# Designing an antibody against hedgehog prolactin-induced protein

The target is prolactin-induced protein from the European hedgehog, Erinaceus europaeus. The binder is an antibody Fv.

Target: MDMEIQRELENQDEITLKGSLKTELKECMVAKVFLVSSYPMSGPFYYTYTTCLCEDSPKTFYWEFPVVRQVDIALVAKIISEENICTDAISVIPNKGNFTYIRRKLSPQ

Starting binder: VH: QVQLQQSGPDVVRPGVSVKISCKGSGYNFTDYSTHWVKQSHAKSLEWIGVIIPQFGEIKYNQKFKGKAAITVDKSSSTAYLELARLTSEDSAIYYCASGLGLFRPNYWGQGTSVTVSS VL: DIVLTQSPATLSVTPGDSVSLSCRASQTAYYYFHWYQQKSHESPRLLIKYIKRLVSGIPSRFSGSGSGTDFTLSINSVETEDFGMYFCQQVGSDYITFGAGTKLELK

In silico complex, binder last:
Amino acid sequence: MDMEIQRELENQDEITLKGSLKTELKECMVAKVFLVSSYPMSGPFYYTYTTCLCEDSPKTFYWEFPVVRQVDIALVAKIISEENICTDAISVIPNKGNFTYIRRKLSPQ
Amino acid sequence: QVQLQQSGPDVVRPGVSVKISCKGSGYNFTDYSTHWVKQSHAKSLEWIGVIIPQFGEIKYNQKFKGKAAITVDKSSSTAYLELARLTSEDSAIYYCASGLGLFRPNYWGQGTSVTVSS
Amino acid sequence: DIVLTQSPATLSVTPGDSVSLSCRASQTAYYYFHWYQQKSHESPRLLIKYIKRLVSGIPSRFSGSGSGTDFTLSINSVETEDFGMYFCQQVGSDYITFGAGTKLELK
């Protein structure tokens, strides 16, 4: 399971974070994708995505939030055991790589 | 260039259902959220719910649970709003709207008038 | 459950007047607060985002301010093209709320 931040779109007081998640495994897995921060945020920053991740189905995630002070954030992907998310395939939990993150430091301006 | 084209007006009898379409073009439909918003004759706006087509995840305003059903057809880049068991209170203009991120509509369709007439 | 209360319901003005439209939230609203304009027979459009950020192409006579539960849209020297409805919007973690709107009309 590989995760990357493909683009951060910034203006002076706001950011659009575009994350992507893909797997090279030939199996499907249920991924929970969310943001965490070093300083309490609010609102849509805390929205959590749950999706079925398969080899040829990379996923793209968007968050839009203001940055009004310096903050450390992480984009987190966690493989979970949840039924009825992968309806057309059997989902697995890998022995390794079932939790990954990317950190970024964000500042106003 | 971004366009949200909605289906035409409907006049229907009480008790039936209506299904409104919203076709998006000029953007990546599966990546953007699609919202539905009701505008009553008093001009007020009420958020009905949102779908993100890539994930199929739907969030509803509690007021519209049991009344509204939101679906998408990704192959045609079309979102749908179905309204069940219509009453005169459902007569309104219904808008679809889309944007990046989950919850700030930037682009709006032209609206679809639904009239429930006995 | 967040309620947005807009006041006044109607503002009757003459072009050239400066006006302020109020929106009060029932709970603290953070940066996720926006204003929409809707002219007659048109769809709503985004006017101001994140309390005070003017959307590209919107005239500078429009401005937004506020914090906590009290937010204001100001129009400095109203023009005839500004008549219509104005809605505030607040965004929670997984929902949207609109105010009931303020109608700006010719006196």
């Amino acid at each position: 399971m590989d995760m990357e931040i493909q683009r951060e779109l910034e203006n002076q007081d706001e950011i659009t974070l575009k994350g992507s998640l893909k797997t090279e495994l030939k199996e499907c897995m249920v991924a929970k994708v969310f943001l965490v921060s070093s300083y309490p945020m609010s609102g849509p920053f805390y929205y959590t995505y749950t999706t079925c991740l398969c080899e040829d189905s990379p996923k793209t995630f968007y968050w839009e939030f203001p940055v009004v002070r310096q903050v450390d954030i992480a984009l987190v992907a966690k493989i979970i055991s949840e039924e009825n998310i992968c309806t057309d395939a059997i989902s697995v939990i890998p022995n390794k790589g079932n939790f990954t993150y990317i950190r970024r430091k964000l500042s106003p301006q | 260039q971004v366009q949200l084209q909605q289906s035409g007006p409907d006049v229907v009898r009480p008790g039936v259902s209506v299904k409104i379409s919203c076709k998006g073009s000029g953007y990546n439909f599966t990546d953007y959220s699609t919202h539905w918003v009701k505008q009553s004759h008093a001009k007020s706006l009420e958020w009905i719910g949102v779908i993100i087509p890539q994930f199929g995840e739907i969030k509803y305003n509690q007021k519209f649970k049991g009344k509204a059903a939101i679906t998408v057809d990704k192959s045609s880049s079309t979102a749908y709003l179905e309204l069940a068991r219509l009453t005169s209170e459902d007569s309104a203009i219904y808008y679809c709207a889309s944007g990046l991120g989950l919850f700030r509509p930037n682009y709006w369709g032209q609206g679809t008038s639904v009239t429930v007439s006995s | 459950d967040i309620v947005l209360t807009q006041s006044p319901a109607t503002l009757s003005v003459t072009p050239g007047d400066s006006v302020s439209l109020s929106c009060r939230a029932s709970q603290t609203a953070y940066y996720y607060f926006h204003w929409y304009q809707q002219k007659s027979h048109e769809s709503p459009r985004l006017l101001i985002k994140y309390i005070k950020r003017l959307v590209s192409g919107i005239p500078s006579r429009f401005s937004g301010s506020g914090s906590g539960t009290d937010f204001t849209l100001s129009i400095n020297s109203v023009e005839t093209e500004d008549f219509g409805m104005y809605f505030c919007q607040q965004v929670g973690s997984d929902y949207i709320t609109f105010g009931a709107g303020t109608k700006l009309e010719l006196k």

The site spans strands and neighbouring loops, mixing aromatic residues (Tyr47, Tyr49, Tyr62), prolines (Pro44, Pro66) and acids (Glu14, Glu64). H: and L: mark the binder's heavy and light chains, each numbered sequentially; unprefixed residues are the target's. All structures and outcomes here are computed predictions, plausible but never measured. Each variant is built on and compared with the current lead, initially the starting binder.

## Variant 1

Can histidine in place of H:Phe55, with threonine in place of L:Val91, be regarded as beneficial? The phenylalanine lies against Tyr49, Thr51, Lys59 and Phe61; the valine touches Pro44.

Result: Yes, it is predicted to be beneficial, and both substitutions carry forward. H:His55 keeps those neighbours and adds hydrogen bonds to Thr51 and the Thr60 backbone, while L:Thr91 only grazes Pro44. A polar ring probably suits this partly polar patch.

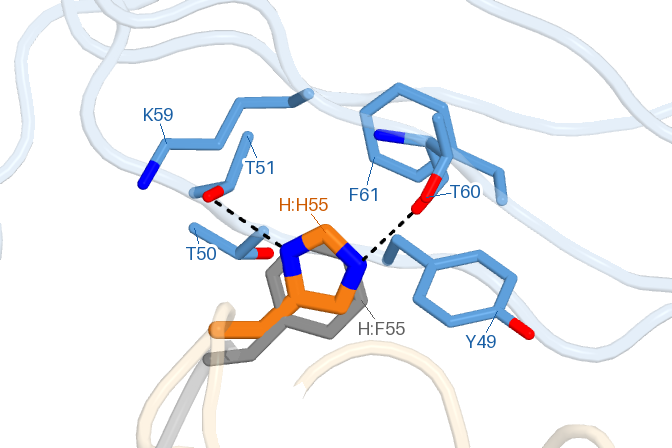
Histidine in place of H:Phe55 near Tyr49, Thr51, Thr60 and Phe61, with the old side chain gray, the new orange and target residues blue. Throughout, dashed lines are the polar contacts of just the one model drawn; only those that persist from model to model count as bonds in the text.

## Variant 2

Should phenylalanine in place of H:Glu57, with leucine in place of L:Tyr32, be considered a gain-of-binding variant? The glutamate hydrogen-bonds to Tyr47. The tyrosine bonds to the Ser42 backbone and rests against Pro44, Phe65 and Pro66.

Result: No, it is predicted to lose binding heavily. No reliable complex emerges. Both substitutions remove a hydrogen-bonding side chain, so either could be responsible.

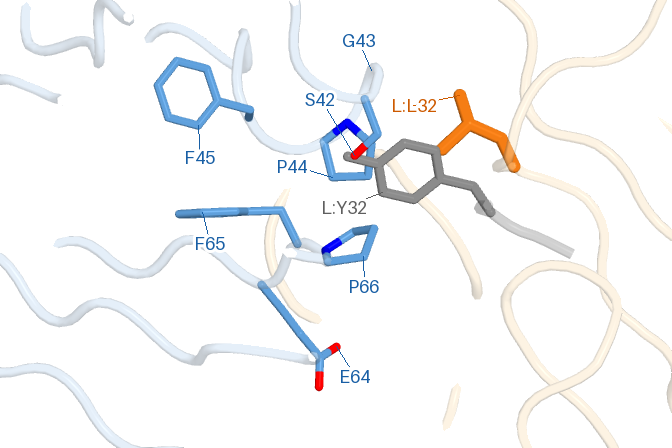
Leucine in place of L:Tyr32 near Ser42, Pro44, Phe65 and Pro66.

## Variant 3

How does asparagine in place of both H:Glu57 and L:Arg53 alter recognition? These residues contact Tyr47 and Asp13, respectively.

Result: Predicted recognition improves, giving a new lead. Both asparagines merely brush the target, but L:Lys52 gains a salt bridge to Asp13. Removing the neighbouring arginine may free the lysine to pair with that acid.

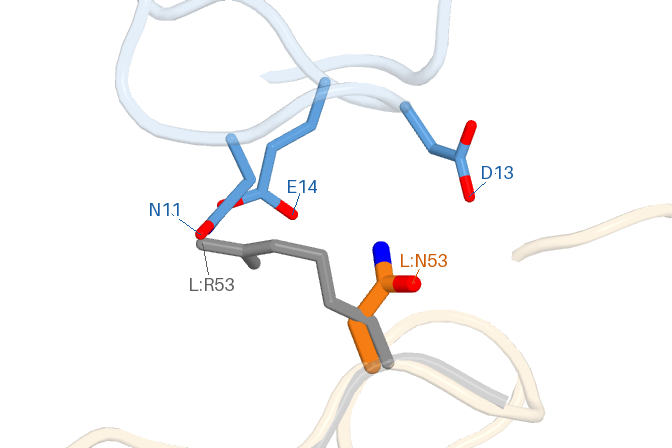
Asparagine in place of L:Arg53 near Asn11, Asp13 and Glu14.

## Variant 4

What does leucine in place of H:Gln54, with histidine in place of L:Lys49, do to the interaction? The glutamine touches Lys59 and hydrogen-bonds to Thr60's backbone and side chain. The lysine forms a salt bridge with Glu14.

Result: The modelled interaction loosens, so the lead stands. H:Leu54 touches Thr60 but cannot bond to it, and L:His49 scarcely reaches Glu14. Extra packing elsewhere apparently cannot repay these polar losses.

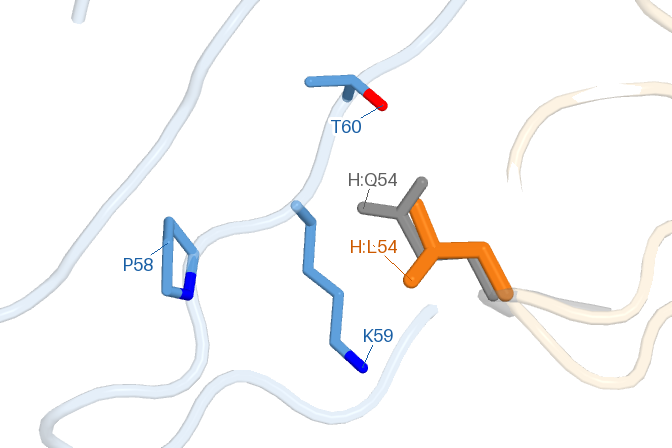
Leucine in place of H:Gln54 near Pro58, Lys59 and Thr60.

## Variant 5

Is it beneficial to put leucine in place of H:Gln54, lysine in place of H:Arg104, isoleucine in place of L:Tyr31 and phenylalanine in place of L:Tyr32? The originals bond to Thr60, pair with Glu64, cover Pro66 and Val68, and bond to Ser42, respectively.

Result: No, it is predicted to be severely detrimental. The binder finds no dependable position. Phenylalanine keeps the ring of L:Tyr32 but lacks its hydroxyl, one possible cause among several.

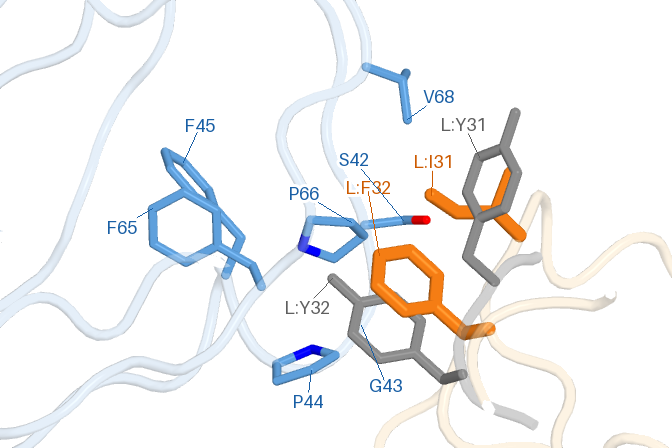
Isoleucine in place of L:Tyr31 and phenylalanine in place of L:Tyr32 near Ser42, Pro44, Pro66 and Val68.

## Variant 6

Is binding gained with arginine in place of H:His55, tryptophan in place of H:Arg104, phenylalanine in place of L:Tyr32 and glycine in place of L:Tyr50? The histidine bonds to Thr51 and Thr60, and L:Tyr32 to Ser42. The arginine and L:Tyr50 both hold Glu64.

Result: No, predicted binding falls sharply, and the complex is again unresolved. Stripping two partners from Glu64 is plausibly costly, though the other substitutions may contribute.

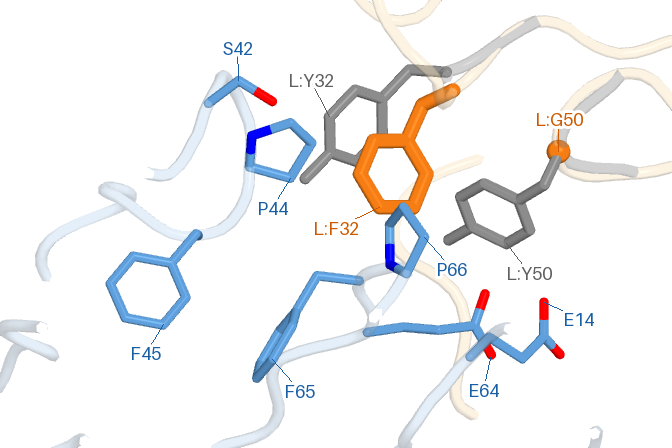
Phenylalanine in place of L:Tyr32 and glycine in place of L:Tyr50, overlaid on the current lead's pose near Ser42, Glu64 and Pro66.

## Variant 7

How does recognition change with tryptophan in place of H:Ser33 and leucine in place of L:Tyr30? The serine has no lasting contact; the tyrosine touches Ser42.

Result: Modelled recognition improves, and both substitutions join the lead. H:Trp33 lies against Tyr47 and Tyr49, H:Asn57 gains a bond to the Thr50 backbone, and L:Leu30 loses touch with the target. The large indole probably fills space that serine leaves empty.

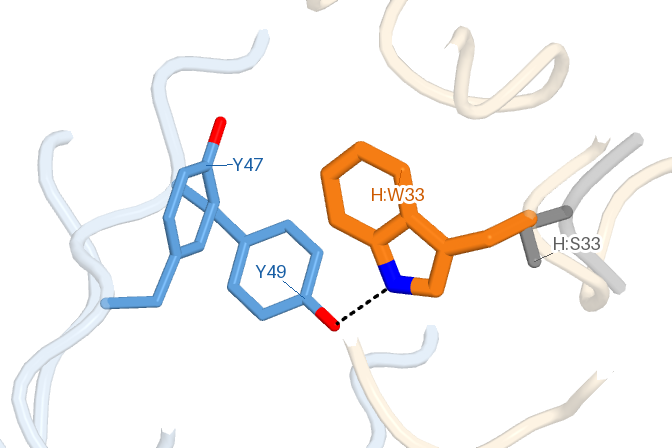
Tryptophan in place of H:Ser33 beside Tyr47 and Tyr49.

## Variant 8

What happens to the interaction with serine in place of both H:Gly99 and H:Leu102, aspartate in place of H:Phe103 and lysine in place of H:Arg104? In this CDR-H3 loop, the leucine touches Pro44 and Tyr47 and the arginine pairs with Glu64. The others make no stable contact.

Result: The predicted interaction tightens, and all four carry forward. H:Ser102 meets Glu64, H:Asp103 meets Pro44, H:Lys104 keeps the salt bridge, and H:Ser99 stays out of contact. H:Gly101 gains a backbone-to-backbone hydrogen bond with Glu64, suggesting that the loop as a whole settles better against that strand.

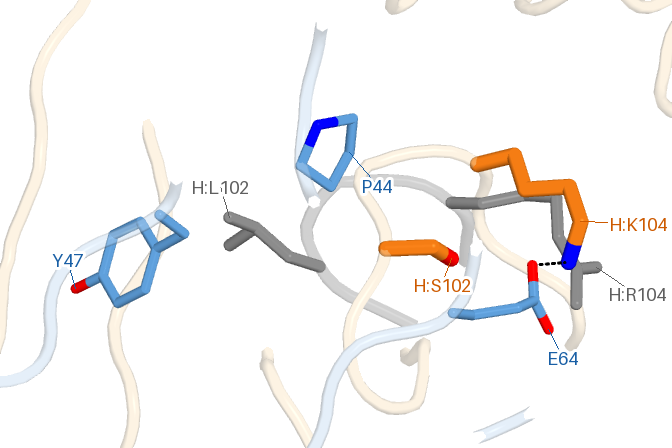
Serine in place of H:Leu102 and lysine in place of H:Arg104 near Pro44, Tyr47 and Glu64.

## Variant 9

Can arginine in place of H:Lys104, with serine in place of L:Asn53, be regarded as beneficial? The lysine pairs with Glu64; the asparagine now hydrogen-bonds to Gln12.

Result: No, it is predicted to be inconsequential, and the lead stays. Arginine preserves the salt bridge, so either positive residue seems adequate. L:Ser53 bonds to Asp13 while L:Lys52 releases it, perhaps an even trade.

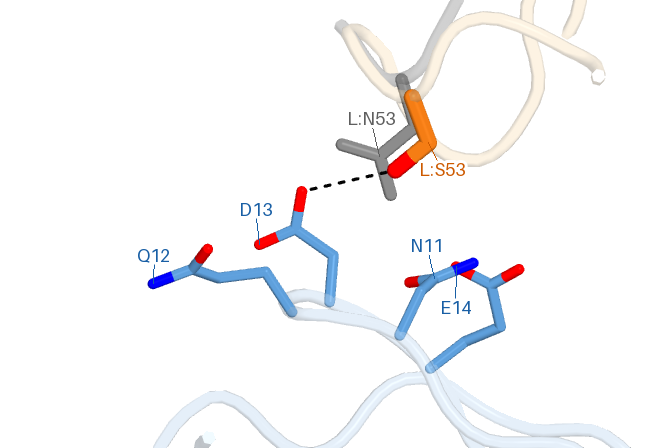
Serine in place of L:Asn53 near Gln12 and Asp13.

## Variant 10

Should tryptophan in place of H:Gln54, with alanine in place of H:Gly101, be considered a gain-of-binding variant? The glutamine contacts Lys59 and Thr60; the glycine bonds to the Glu64 backbone.

Result: No, a large loss of binding is predicted. H:Trp54 only skims Thr51, and H:Ala101 touches Trp63 and Glu64 without the backbone bond. H:Asp31 and H:Asn57 also lose hydrogen bonds. Added bulk may push the loops off the strands.

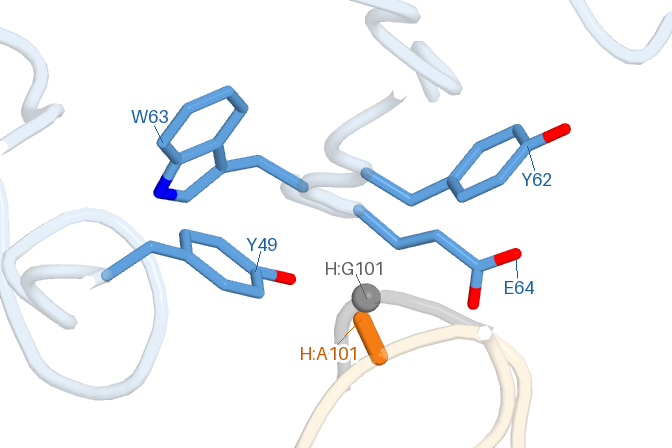
Alanine in place of H:Gly101 near Tyr62, Trp63 and Glu64.

## Variant 11

How is recognition altered by phenylalanine in place of H:Leu100, glutamate in place of H:Asp103, glycine in place of L:Tyr50 and threonine in place of L:Ser93? The leucine touches Tyr62 and the aspartate Pro44. The tyrosine covers Glu14 and Pro66 and bonds to Glu64; the serine is unengaged.

Result: Predicted recognition worsens greatly. H:Phe100 and L:Thr93 add packing, but L:Gly50 contacts nothing and L:Tyr32 releases Ser42. The longer H:Glu103 also brings negative charge close to Glu14 and Glu64, which probably repel it.

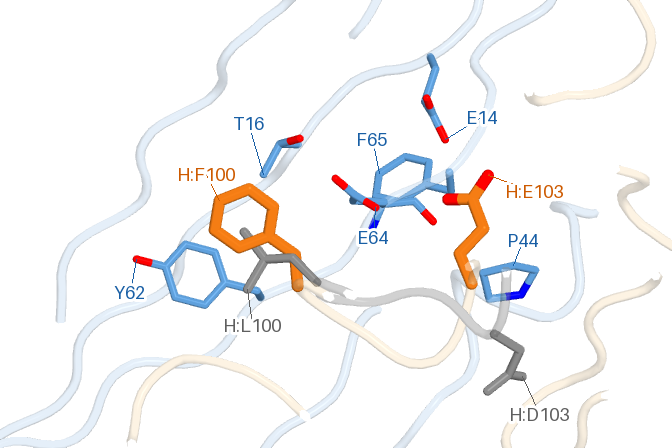
Phenylalanine in place of H:Leu100 and glutamate in place of H:Asp103 near Glu14, Pro44, Tyr62 and Glu64.

## Variant 12

What does phenylalanine in place of both H:Leu100 and L:Lys49 do to the interaction? The leucine rests on Tyr62; the lysine pairs with Glu14.

Result: The modelled interaction loosens markedly. H:Phe100 spreads over Thr16, Tyr62 and Glu64, while L:Tyr50 loses Glu64, possibly through crowding. L:Phe49 touches Glu14 but offers no charge. H:Lys104 picks up that acid, apparently without making up the loss.

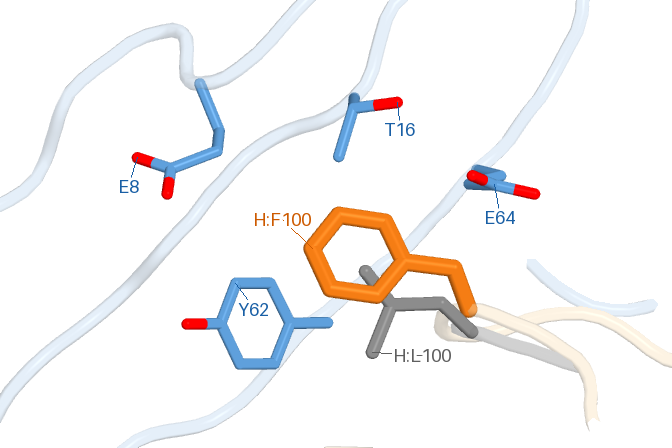
Phenylalanine in place of H:Leu100 near Thr16, Tyr62 and Glu64.

## Variant 13

Is it beneficial to put serine in place of H:Trp33, valine in place of H:Ile52, proline in place of H:Asp103 and serine in place of L:Gly92? Tryptophan and isoleucine both cover Tyr47 and Tyr49, with tryptophan now also hydrogen-bonding to Tyr49. Aspartate touches Pro44; glycine grazes Ser42 and Gly43.

Result: No, it is predicted to be strongly detrimental. H:Pro103 still meets Pro44 and L:Ser92 remains marginal, but H:Ser33 and H:Val52 largely abandon the tyrosines. That lost packing is the likeliest cause.

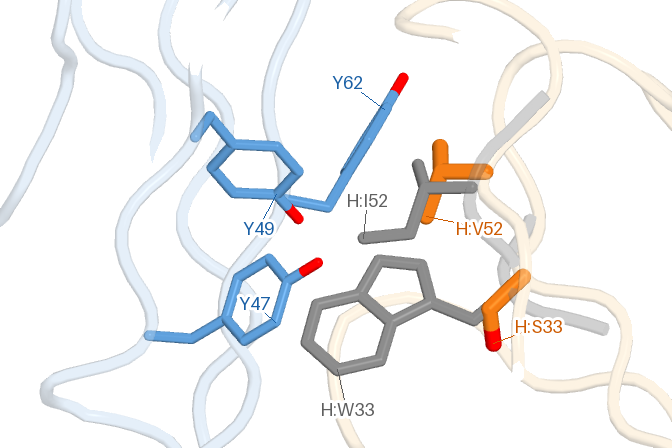
Serine in place of H:Trp33 and valine in place of H:Ile52 near Tyr47 and Tyr49.

## Variant 14

Is binding gained with arginine in place of L:Lys49 and methionine in place of L:Gly92? The lysine pairs with Glu14; the glycine hardly reaches Ser42.

Result: No, predicted binding is neutral, so the lead remains. L:Arg49 keeps the salt bridge and bonds to Asn11, while L:Met92 touches Ser42. Unlike histidine or phenylalanine, arginine supplies the full positive charge that this position seems to need.

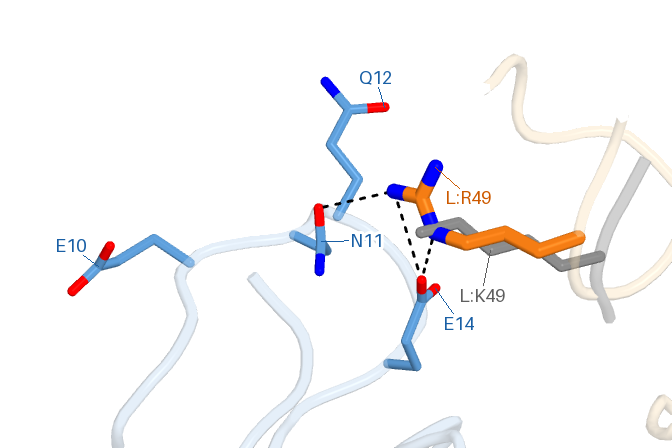
Arginine in place of L:Lys49 near Asn11 and Glu14.

## Variant 15

How does tryptophan in place of H:Leu100, with arginine in place of L:Tyr50, alter recognition? The leucine contacts Tyr62; the tyrosine contacts Glu14, Glu64 and Pro66.

Result: Modelled recognition worsens. H:Trp100 makes only glancing contact. L:Arg50 pairs with Glu14 but gives up Glu64, as do H:Gly101 and H:Ser102. The new salt bridge seems a poor exchange for that network.

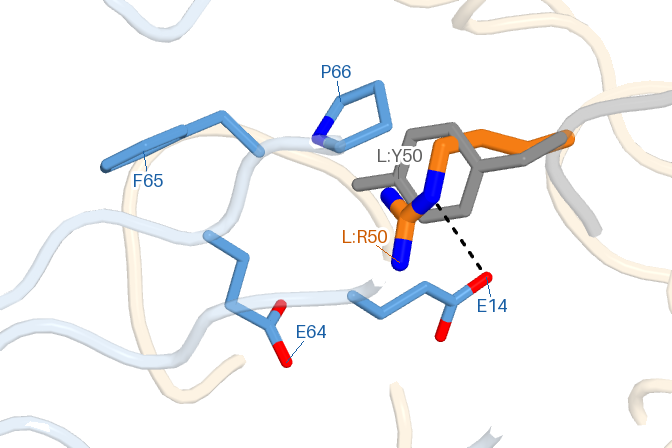
Arginine in place of L:Tyr50 near Glu14, Glu64 and Pro66.

## Variant 16

What does histidine in place of H:Asp31, with leucine in place of L:Gly92, do to the interaction? The aspartate hydrogen-bonds to Thr60 and Tyr62; the glycine skims Ser42 and Gly43.

Result: Nothing notable is predicted, and the lead is kept. H:His31 retains the Tyr62 bond but only packs against Thr60, which also loses one bond from H:Gln54. L:Leu92 touches Ser42. Added packing may offset the lost bonds.

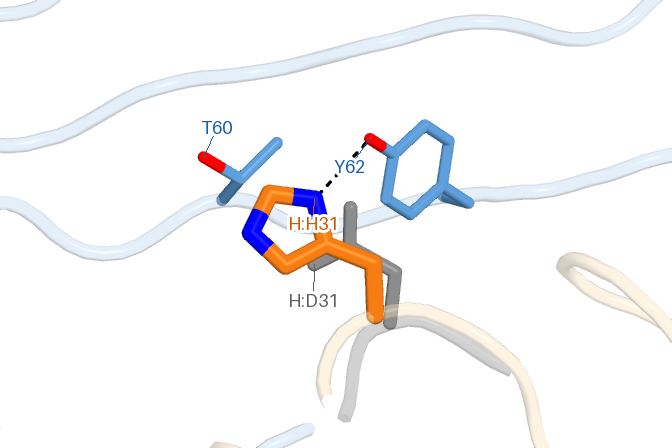
Histidine in place of H:Asp31 beside Thr60 and Tyr62.

## Variant 17

Can leucine in place of both H:Trp33 and H:Ile52 be regarded as beneficial? Both originals cover Tyr47 and Tyr49, and the tryptophan bonds to Tyr49.

Result: No, it is predicted to be detrimental. Both leucines keep Tyr47 but lose Tyr49, and H:Gln54 shifts toward Thr51. Shape and hydrogen bonding apparently matter here beyond simple hydrophobicity.

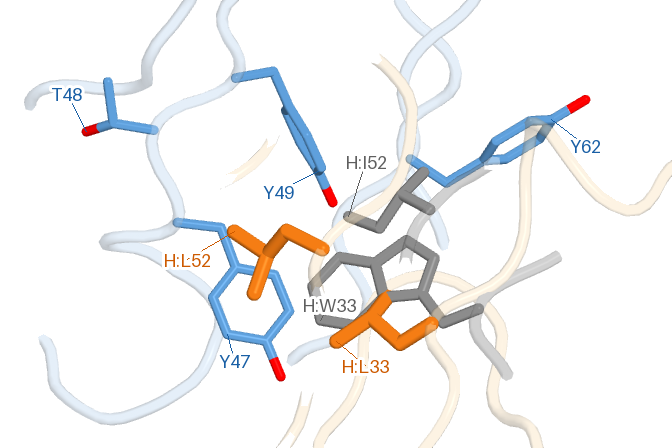
Leucine in place of both H:Trp33 and H:Ile52 near Tyr47 and Tyr49.

## What the predictions favor

The best design is variant 8, which includes the substitutions from variants 1, 3 and 7. Its modelled complex is confident, and it is predicted to bind far better than the starting binder.

Final binder: VH: QVQLQQSGPDVVRPGVSVKISCKGSGYNFTDYWTHWVKQSHAKSLEWIGVIIPQHGNIKYNQKFKGKAAITVDKSSSTAYLELARLTSEDSAIYYCASSLGSDKPNYWGQGTSVTVSS VL: DIVLTQSPATLSVTPGDSVSLSCRASQTALYYFHWYQQKSHESPRLLIKYIKNLVSGIPSRFSGSGSGTDFTLSINSVETEDFGMYFCQQTGSDYITFGAGTKLELK

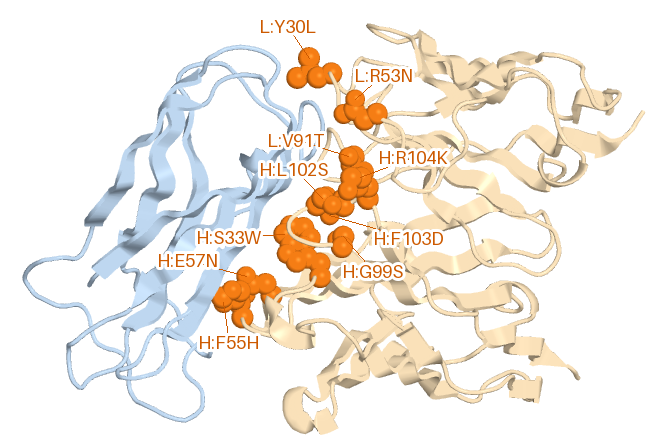
The final complex, with the target pale blue, the binder pale orange and side chains that differ from the start as orange spheres.

Because every variant combines substitutions, individual preferences are inferences. On the heavy chain, the predictions favor the large ring of H:Trp33 and the branched H:Ile52 against Tyr47 and Tyr49, with polar H:Gln54 and H:His55 hydrogen-bonding around Thr51 and Thr60. A compact H:Leu100 suits Tyr62, and H:Gly101 lets the backbone reach Glu64.

The target's acids favor lysine or arginine, at H:104 for Glu64 and L:49 for Glu14. L:Tyr32 and L:Tyr50 each combine a ring against proline with a hydrogen bond, to Ser42 and Glu64 respectively. H:31, L:53 and L:92 appear more tolerant.

The predictions argue against replacing those two tyrosines, shrinking H:Trp33, putting hydrophobic residues at H:54 or L:49, enlarging H:100 or H:101, and extending negative charge toward Glu14 and Glu64.